# Swaps in a minibinder against RES domain-containing protein

Target, RES domain-containing protein: MSPRTLPDARTAWRIGDPDGEFPIWDDGGARRTAGRWHEAGAGVIYASLSYSTAMLEKLVHYSGDLPRNQHFIEVGIPAGTSYEVLSEAHHPGWSDRGGDVARRFGAAWYDERRSAILIVPSVVARMERNVVFNTAHPDFAGVSVGLEAPVWWDERLFRR

Starting binder: GDEEEEEENEEEVEMMIDNVSEELQEYNPDMSDEEIYRIAKRFLALYFKLSGQEELLEVLAKQ

In silico complex, binder last:
């Protein structure tokens, strides 16, 4: 069964440290460490369908301090890109601690190369969506990234 | 009505605090529960401001 394809171009956002171990637009982190929607070794990249969601996702992975040296990129996903949407109703427990339901779903999606992107709910920004890119899918070549720009944090939120 | 909407907003904020707290705890296993909740509230305040969710920001401030 052929996957659905986007009728219109979409924008996603990804935040990272340009001087980190991997470039911001890179699947190296996912290849090293499993995440909610992938097993370690998978060639995936995560992004969010809104900038504010990308910010919250980044913050929750830090030790309560502002993440330093963070830049954002805009990710352009062209019309015609194959996609799949996780149906929350068909996958109860996708948000459970431990992540087994979500990880099994994402691993199957990735291994079967069902689509270039998987659109999933954000656990931390409930009404928002994240996007998982399969870098091994042929449609991935059409994805573009914009220029990096620094993330501005309101430092008053983190002063003691 | 307004009372039902406010109750739904309170439940939404509580759920979001719990979800953010679980993610923070996973990446910060040595951090106390009290500190994690304080940080979760700060992160959500920033998020609600950036996303324009002023009603949820007001609910959060009451927590």
């Amino acid at each position: 069964m052929s996957p659905r394809t986007l009728p219109d171009a979409r924008t996603a956002w990804r935040i990272g440290d340009p001087d980190g171990e991997f470039p911001i637009w890179d699947d190296g982190g996912a290849r090293r460490t499993a995440g909610r929607w992938h097993e370690a070794g998978a060639g995936v990249i995560y992004a969010s369908l809104s900038y504010s969601t990308a910010m919250l996702e980044k913050l929750v992975h830090y030790s309560g301090d502002l993440p330093r040296n963070q830049h954002f990129i805009e990710v352009g996903i062209p019309a015609g890109t194959s996609y799949e949407v996780l149906s929350e109703a068909h996958h109860p427990g996708w948000s459970d601690r431990g992540g087994d339901v979500a990880r099994r779903f994402g691993a199957a999606w990735y291994d079967e190369r069902r689509s270039a992107i998987l659109i999933v709910p954000s656990v931390v920004a409930r009404m928002e969506r994240n996007v998982v890119f399969n870098t091994a899918h042929p449609d991935f070549a059409g994805v573009s990234v914009g220029l990096e720009a620094p993330v501005w944090w309101d430092e008053r939120l983190f002063r003691r | 009505g307004d009372e039902e909407e406010e109750e739904e907003n309170e439940e939404e904020v509580e759920m979001m605090i719990d979800n953010v707290s679980e993610e923070l705890q996973e990446y910060n296993p040595d951090m106390s529960d009290e500190e994690i909740y304080r940080i979760a509230k700060r992160f959500l305040a920033l998020y609600f401001k950036l996303s324009g969710q002023e009603e949820l920001l007001e609910v959060l401030a009451k927590q």

All structures and binding outcomes here are computed predictions, not measurements.

## M16I and L50E

Q: What is the predicted binding outcome of M16I with L50E?

A: A large reduction, so the starting binder remains the working design. Binder M16, in helix 1, only grazes target V124 and A125, while L50, in helix 2, rests against target M55. The variant has no reliable pose. A charge beside that greasy methionine may be costly, but the swaps are not tested separately.

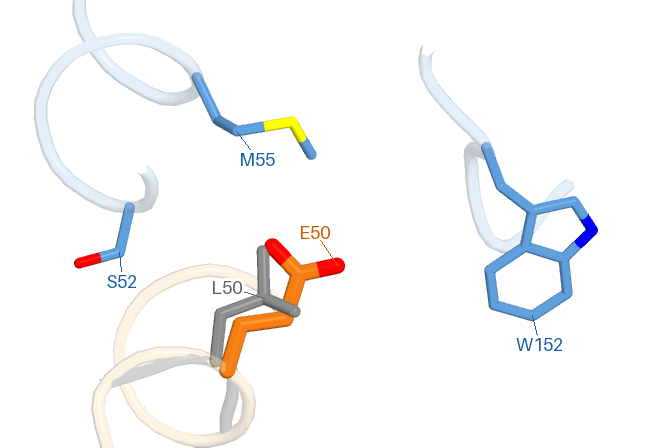
L50E, laid onto the earlier pose near target S52, M55 and W152, with the old side chain gray, the new one orange and target residues blue. These views use one predicted model apiece and draw its polar contacts as dashes; the discussion ignores those that don't recur across predictions.

## F43A

Q: With F43A, would the modelled binder hold the target more firmly?

A: Yes, more firmly, and F43A enters the working design. The helix 2 phenylalanine touches target L59, V60 and F158; alanine keeps only L59. Binder Y27 gains a hydrogen bond to target H61. Perhaps removing the bulky ring lets the helices settle better.

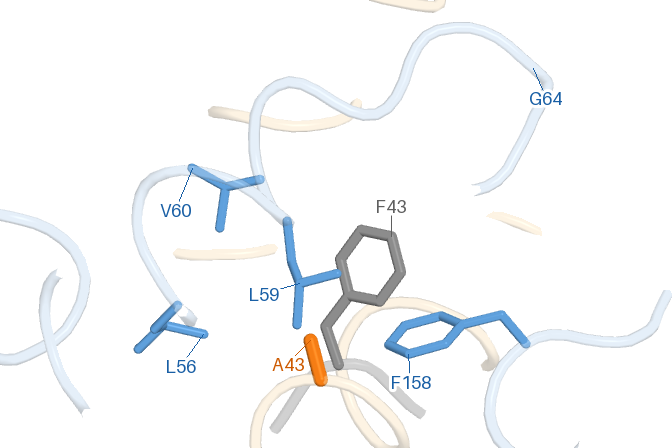
F43A beside target L56, L59, V60, G64 and F158.

## N19F and L46I

Q: Do N19F and L46I make the binder stick better in the prediction?

A: Yes, far better, and both are carried forward. In helix 1, N19 hydrogen-bonds to the backbone of target V123, whereas F19 lies against target R126. Aromatic rings often pair well with arginine. In helix 2, I46 keeps target L59 but trades W153 and L157 for F158. Binder M16 and L50 also pick up target A125 and Y51, respectively. This trial cannot divide the credit.

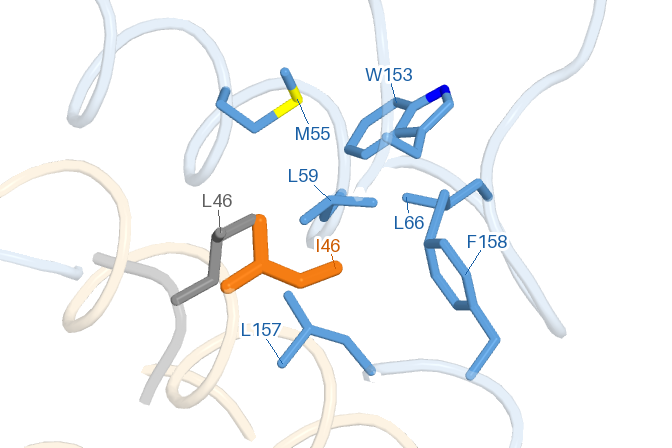
L46I among target M55, L59, L66, W153, L157 and F158.

## M15E and Y47F

Q: Are M15E and Y47F bad news for predicted binding?

A: Neither good nor bad, so the working design stands. Binder position 15, in helix 1, has no lasting target contact either way. In helix 2, F47 loses tyrosine's hydrogen bond to target E128 but sits against S52, T53, L56, A125 and E128. That packing may compensate.

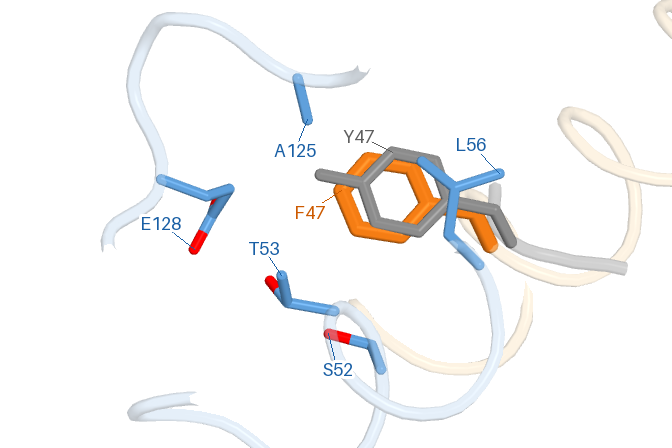
Y47F beside target S52, T53, L56, A125 and E128.

## F19E and Y27D

Q: Do F19E and Y27D improve computed binding?

A: No, it is far worse, and neither is kept. These helix 1 swaps remove the rings that meet target R126 and H61, including Y27's hydrogen bond partner for the latter. No dependable pose emerges. Small acidic side chains may be poor replacements for those broad surfaces.

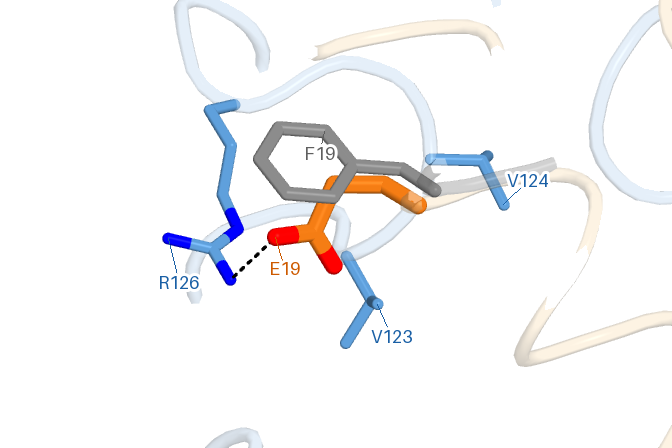
F19E near target V123, V124 and R126.

## K49F

Q: What does K49F do to predicted binding?

A: It reduces it sharply, and the swap is dropped. Binder K49, in helix 2, has no persistent target contact, while phenylalanine reaches target L157. The contacts do not explain the loss, but an added hydrophobic contact is evidently no guarantee of improvement.

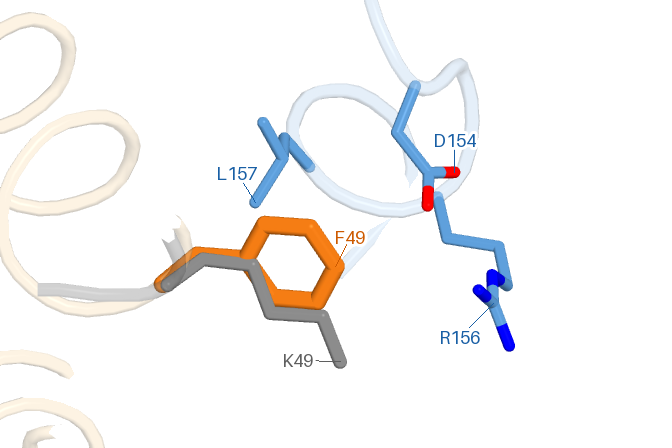
K49F near target D154, R156 and L157.

## F19N and Y47F

Q: With F19N and Y47F, would the predicted hold be firmer?

A: No, much less firm, so both are set aside. Binder N19 only brushes target V123, V124 and R126, and F47 again exchanges the hydrogen bond to target E128 for packing. Since Y47F was tolerated alongside M15E, suspicion falls on position 19.

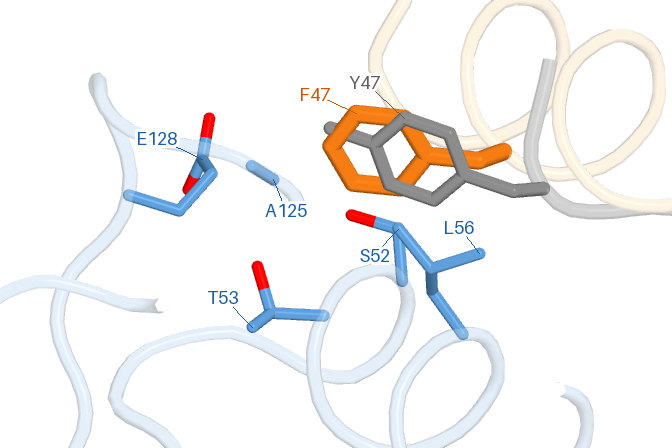
Y47F with target S52, T53, L56, A125 and E128.

## F19N

Q: Does F19N alone make the modelled binder stick better?

A: No, it sticks far worse, and F19 stays. Asparagine hardly reaches target R126 and does not recover its original hydrogen bond to V123. Binder L50 also loses target Y51. This reversal isolates position 19, showing that the working design depends on the phenylalanine, probably through its contact with R126.

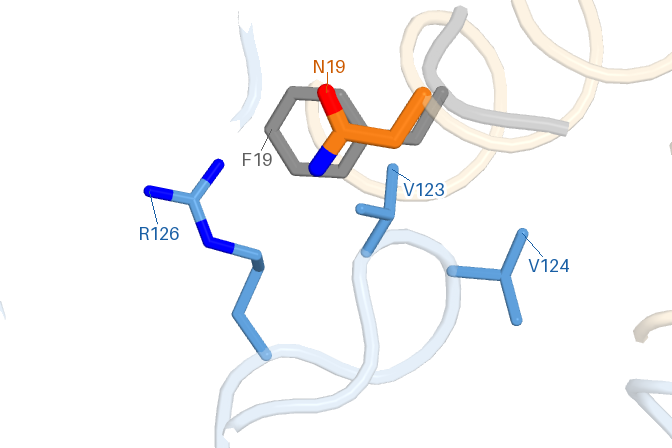
F19N beside target V123, V124 and R126.

## F19E and R42K

Q: Is F19E with R42K bad news for computed binding?

A: Yes, very bad, and the working design is unchanged. Binder position 42, in helix 2, touches target F158 as either arginine or lysine. E19 merely skims target V123, V124 and R126, forming no salt bridge. Losing the ring is the likelier cause, and an opposite charge seems no substitute.

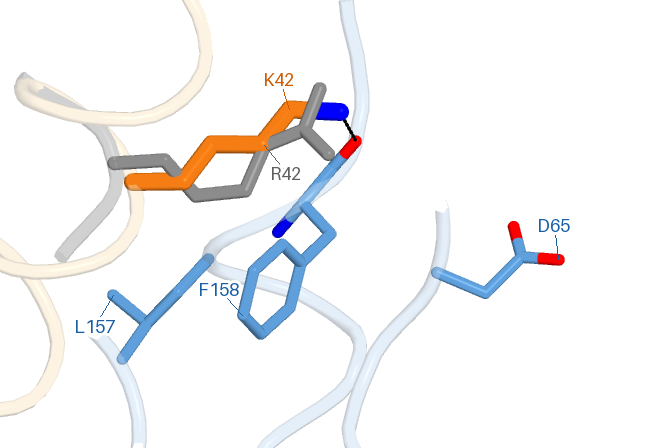
R42K near target D65, L157 and F158.

## E23Q and N28D

Q: Do E23Q and N28D raise predicted binding?

A: No, it falls steeply, and both are discarded. Binder E23, in helix 1, forms a salt bridge with target R36, hydrogen-bonds to H61 and touches V60 and V124. Binder N28, in the loop, meets target S63. The variant cannot be placed with confidence. Neutral glutamine cannot make the salt bridge, a plausible cause, though N28D may contribute.

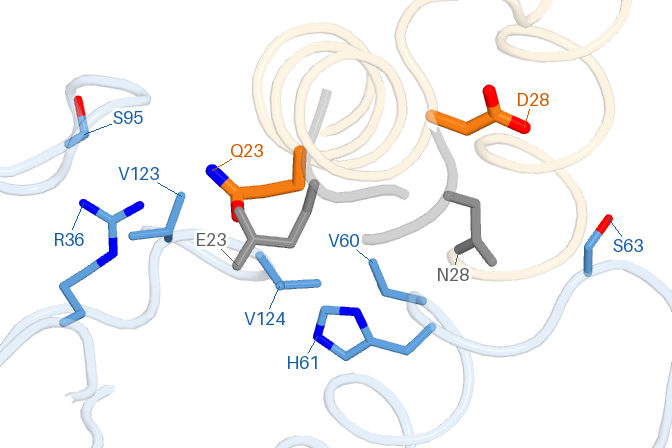
E23Q and N28D with target R36, V60, H61, S63, S95, V123 and V124.

## I39E and L44W

Q: What is the modelled outcome of I39E with L44W?

A: A large drop in binding, so neither is retained. In helix 2, binder I39 lies against target G64 and L44 against target L56. The variant finds no trustworthy pose. Glutamate may bring charge to a snug spot, or tryptophan may crowd the interface.

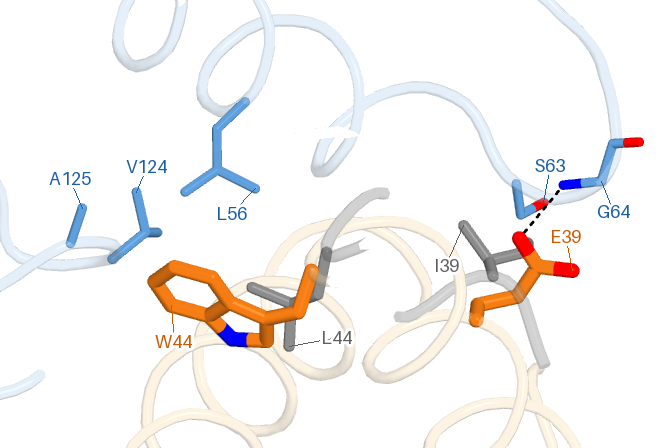
L44W and I39E near target L56, S63, G64, V124 and A125.

## Y27N and I39M

Q: Given Y27N and I39M, would the binder be expected to hold more firmly?

A: Yes, and both join the working design. Binder N27 still touches target H61, but its hydrogen bond goes to the backbone of target V60 instead. M39 only grazes target Y62, S63 and G64, where isoleucine sat against G64. The backbone bond may anchor the end of helix 1, although neither swap is isolated.

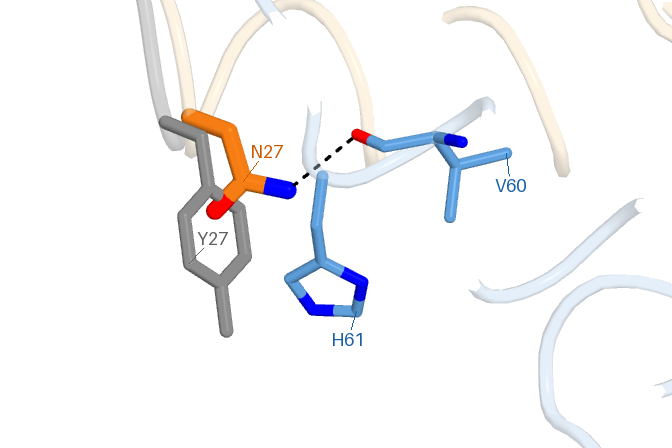
Y27N beside target V60 and H61.

## E26A

Q: Does E26A help the binder stick in the prediction?

A: No, binding stays roughly where it was, and the swap is not adopted. Binder E26, in helix 1, has only glancing contact with target R36, R97 and G98, and alanine has nothing steady. Despite the nearby arginines, this charge seems to matter little. Binder Y47 also loses its hydrogen bond to target E128 without evident cost.

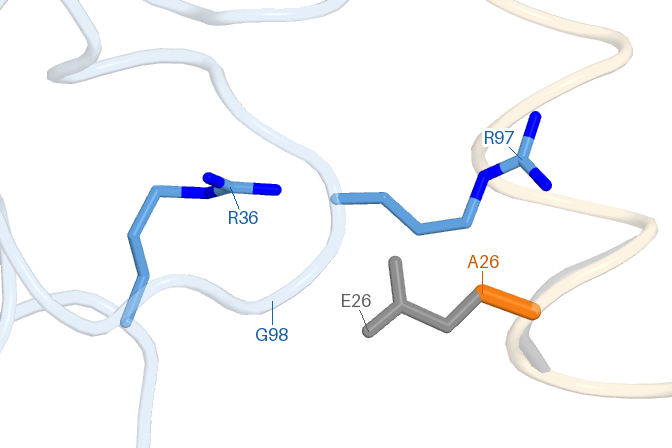
E26A near target R36, R97 and G98.

## E26A and Y47F

Q: Is combining E26A with Y47F bad news for predicted binding?

A: Neither good nor bad, so the working design holds. Binder A26 just brushes target R97. F47 gives up the hydrogen bond to target E128 while adding contact with T53 and A125, and binder F19 picks up target V124. These extra contacts bring no clear benefit.

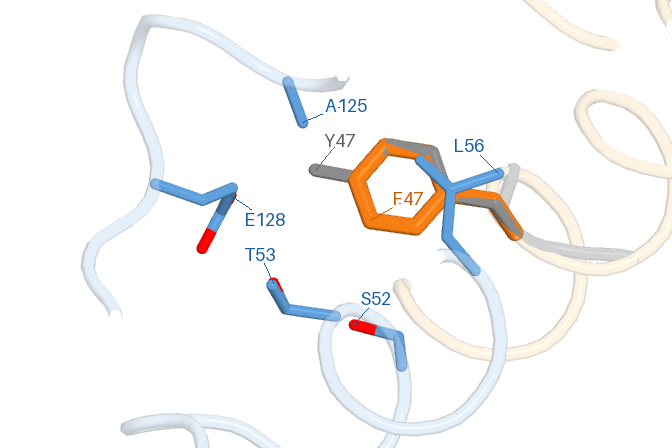
Y47F among target S52, T53, L56, A125 and E128.

## Y37F and Y47F

Q: Do Y37F and Y47F improve modelled binding?

A: No, it stays about the same, and neither is taken up. Binder position 37, in helix 2, makes no regular target contact with either ring. F47 keeps its place against target S52 and L56. Both hydroxyl groups appear dispensable.

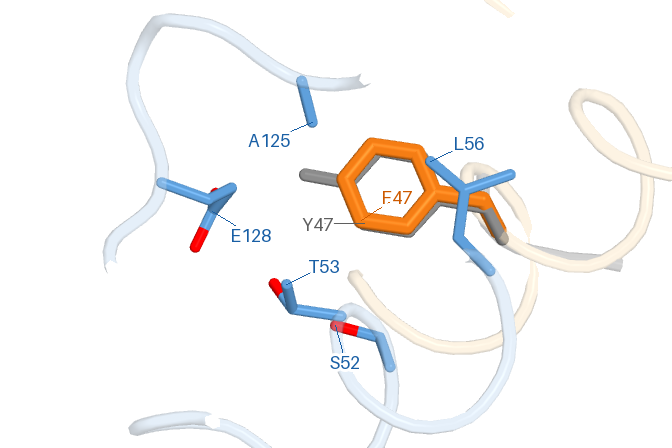
Y47F next to target S52, T53, L56, A125 and E128.

## Y47F

Q: What is the predicted outcome of Y47F by itself?

A: No meaningful shift, so Y47 remains. Phenylalanine again replaces the hydrogen bond to target E128 with broader packing, while binder R42 loses target F158. Either ring appears to serve here.

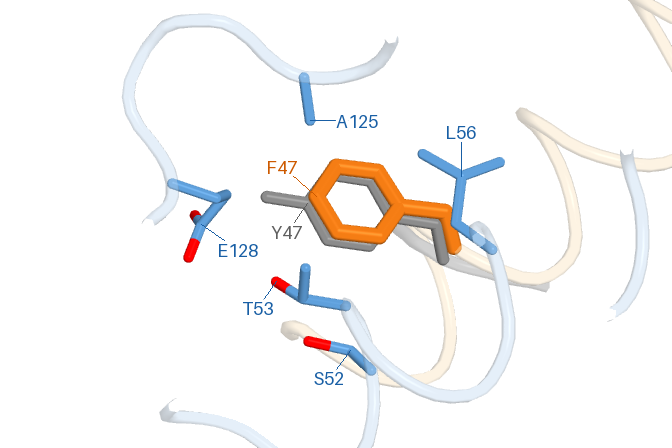
Y47F alone, with target S52, T53, L56, A125 and E128.

## The resulting design

The best design carries N19F, Y27N, I39M, F43A and L46I. It has a confidently modelled interface and is predicted to bind far better than the start.

Final binder: GDEEEEEENEEEVEMMIDFVSEELQENNPDMSDEEIYRMAKRALAIYFKLSGQEELLEVLAKQ

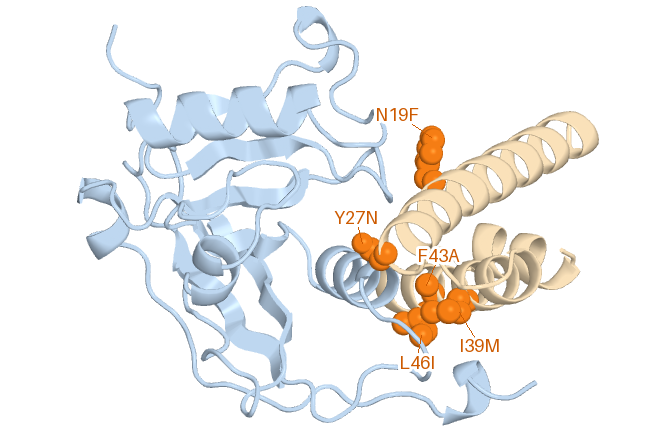
The final complex, with the target pale blue, the binder pale orange and changed side chains as orange spheres.

## What the predictions favor

On binder helix 1, the predictions favor phenylalanine at 19 against target R126, with hydrophobic V20 and L24 against target V60. They support keeping acidic E23 by target R36 and N27 by the V60 backbone, though those positions change only in paired swaps.

On helix 2, they favor small alanine at 43 against target L59 and either tyrosine or phenylalanine at 47 over S52 and L56. Aliphatic L44, I46 and L50 cover the target's hydrophobic patch, including M55, L56, L59, W153, L157 and F158. Binder positions 15, 26 and 37 tolerate the swaps tried.

The predictions argue against asparagine or glutamate at 19 and phenylalanine at 43 or 49. Less certainly, since each comes with another swap, they discourage new acids at 27, 28, 39 or 50, glutamine at 23, isoleucine at 16 and tryptophan at 44.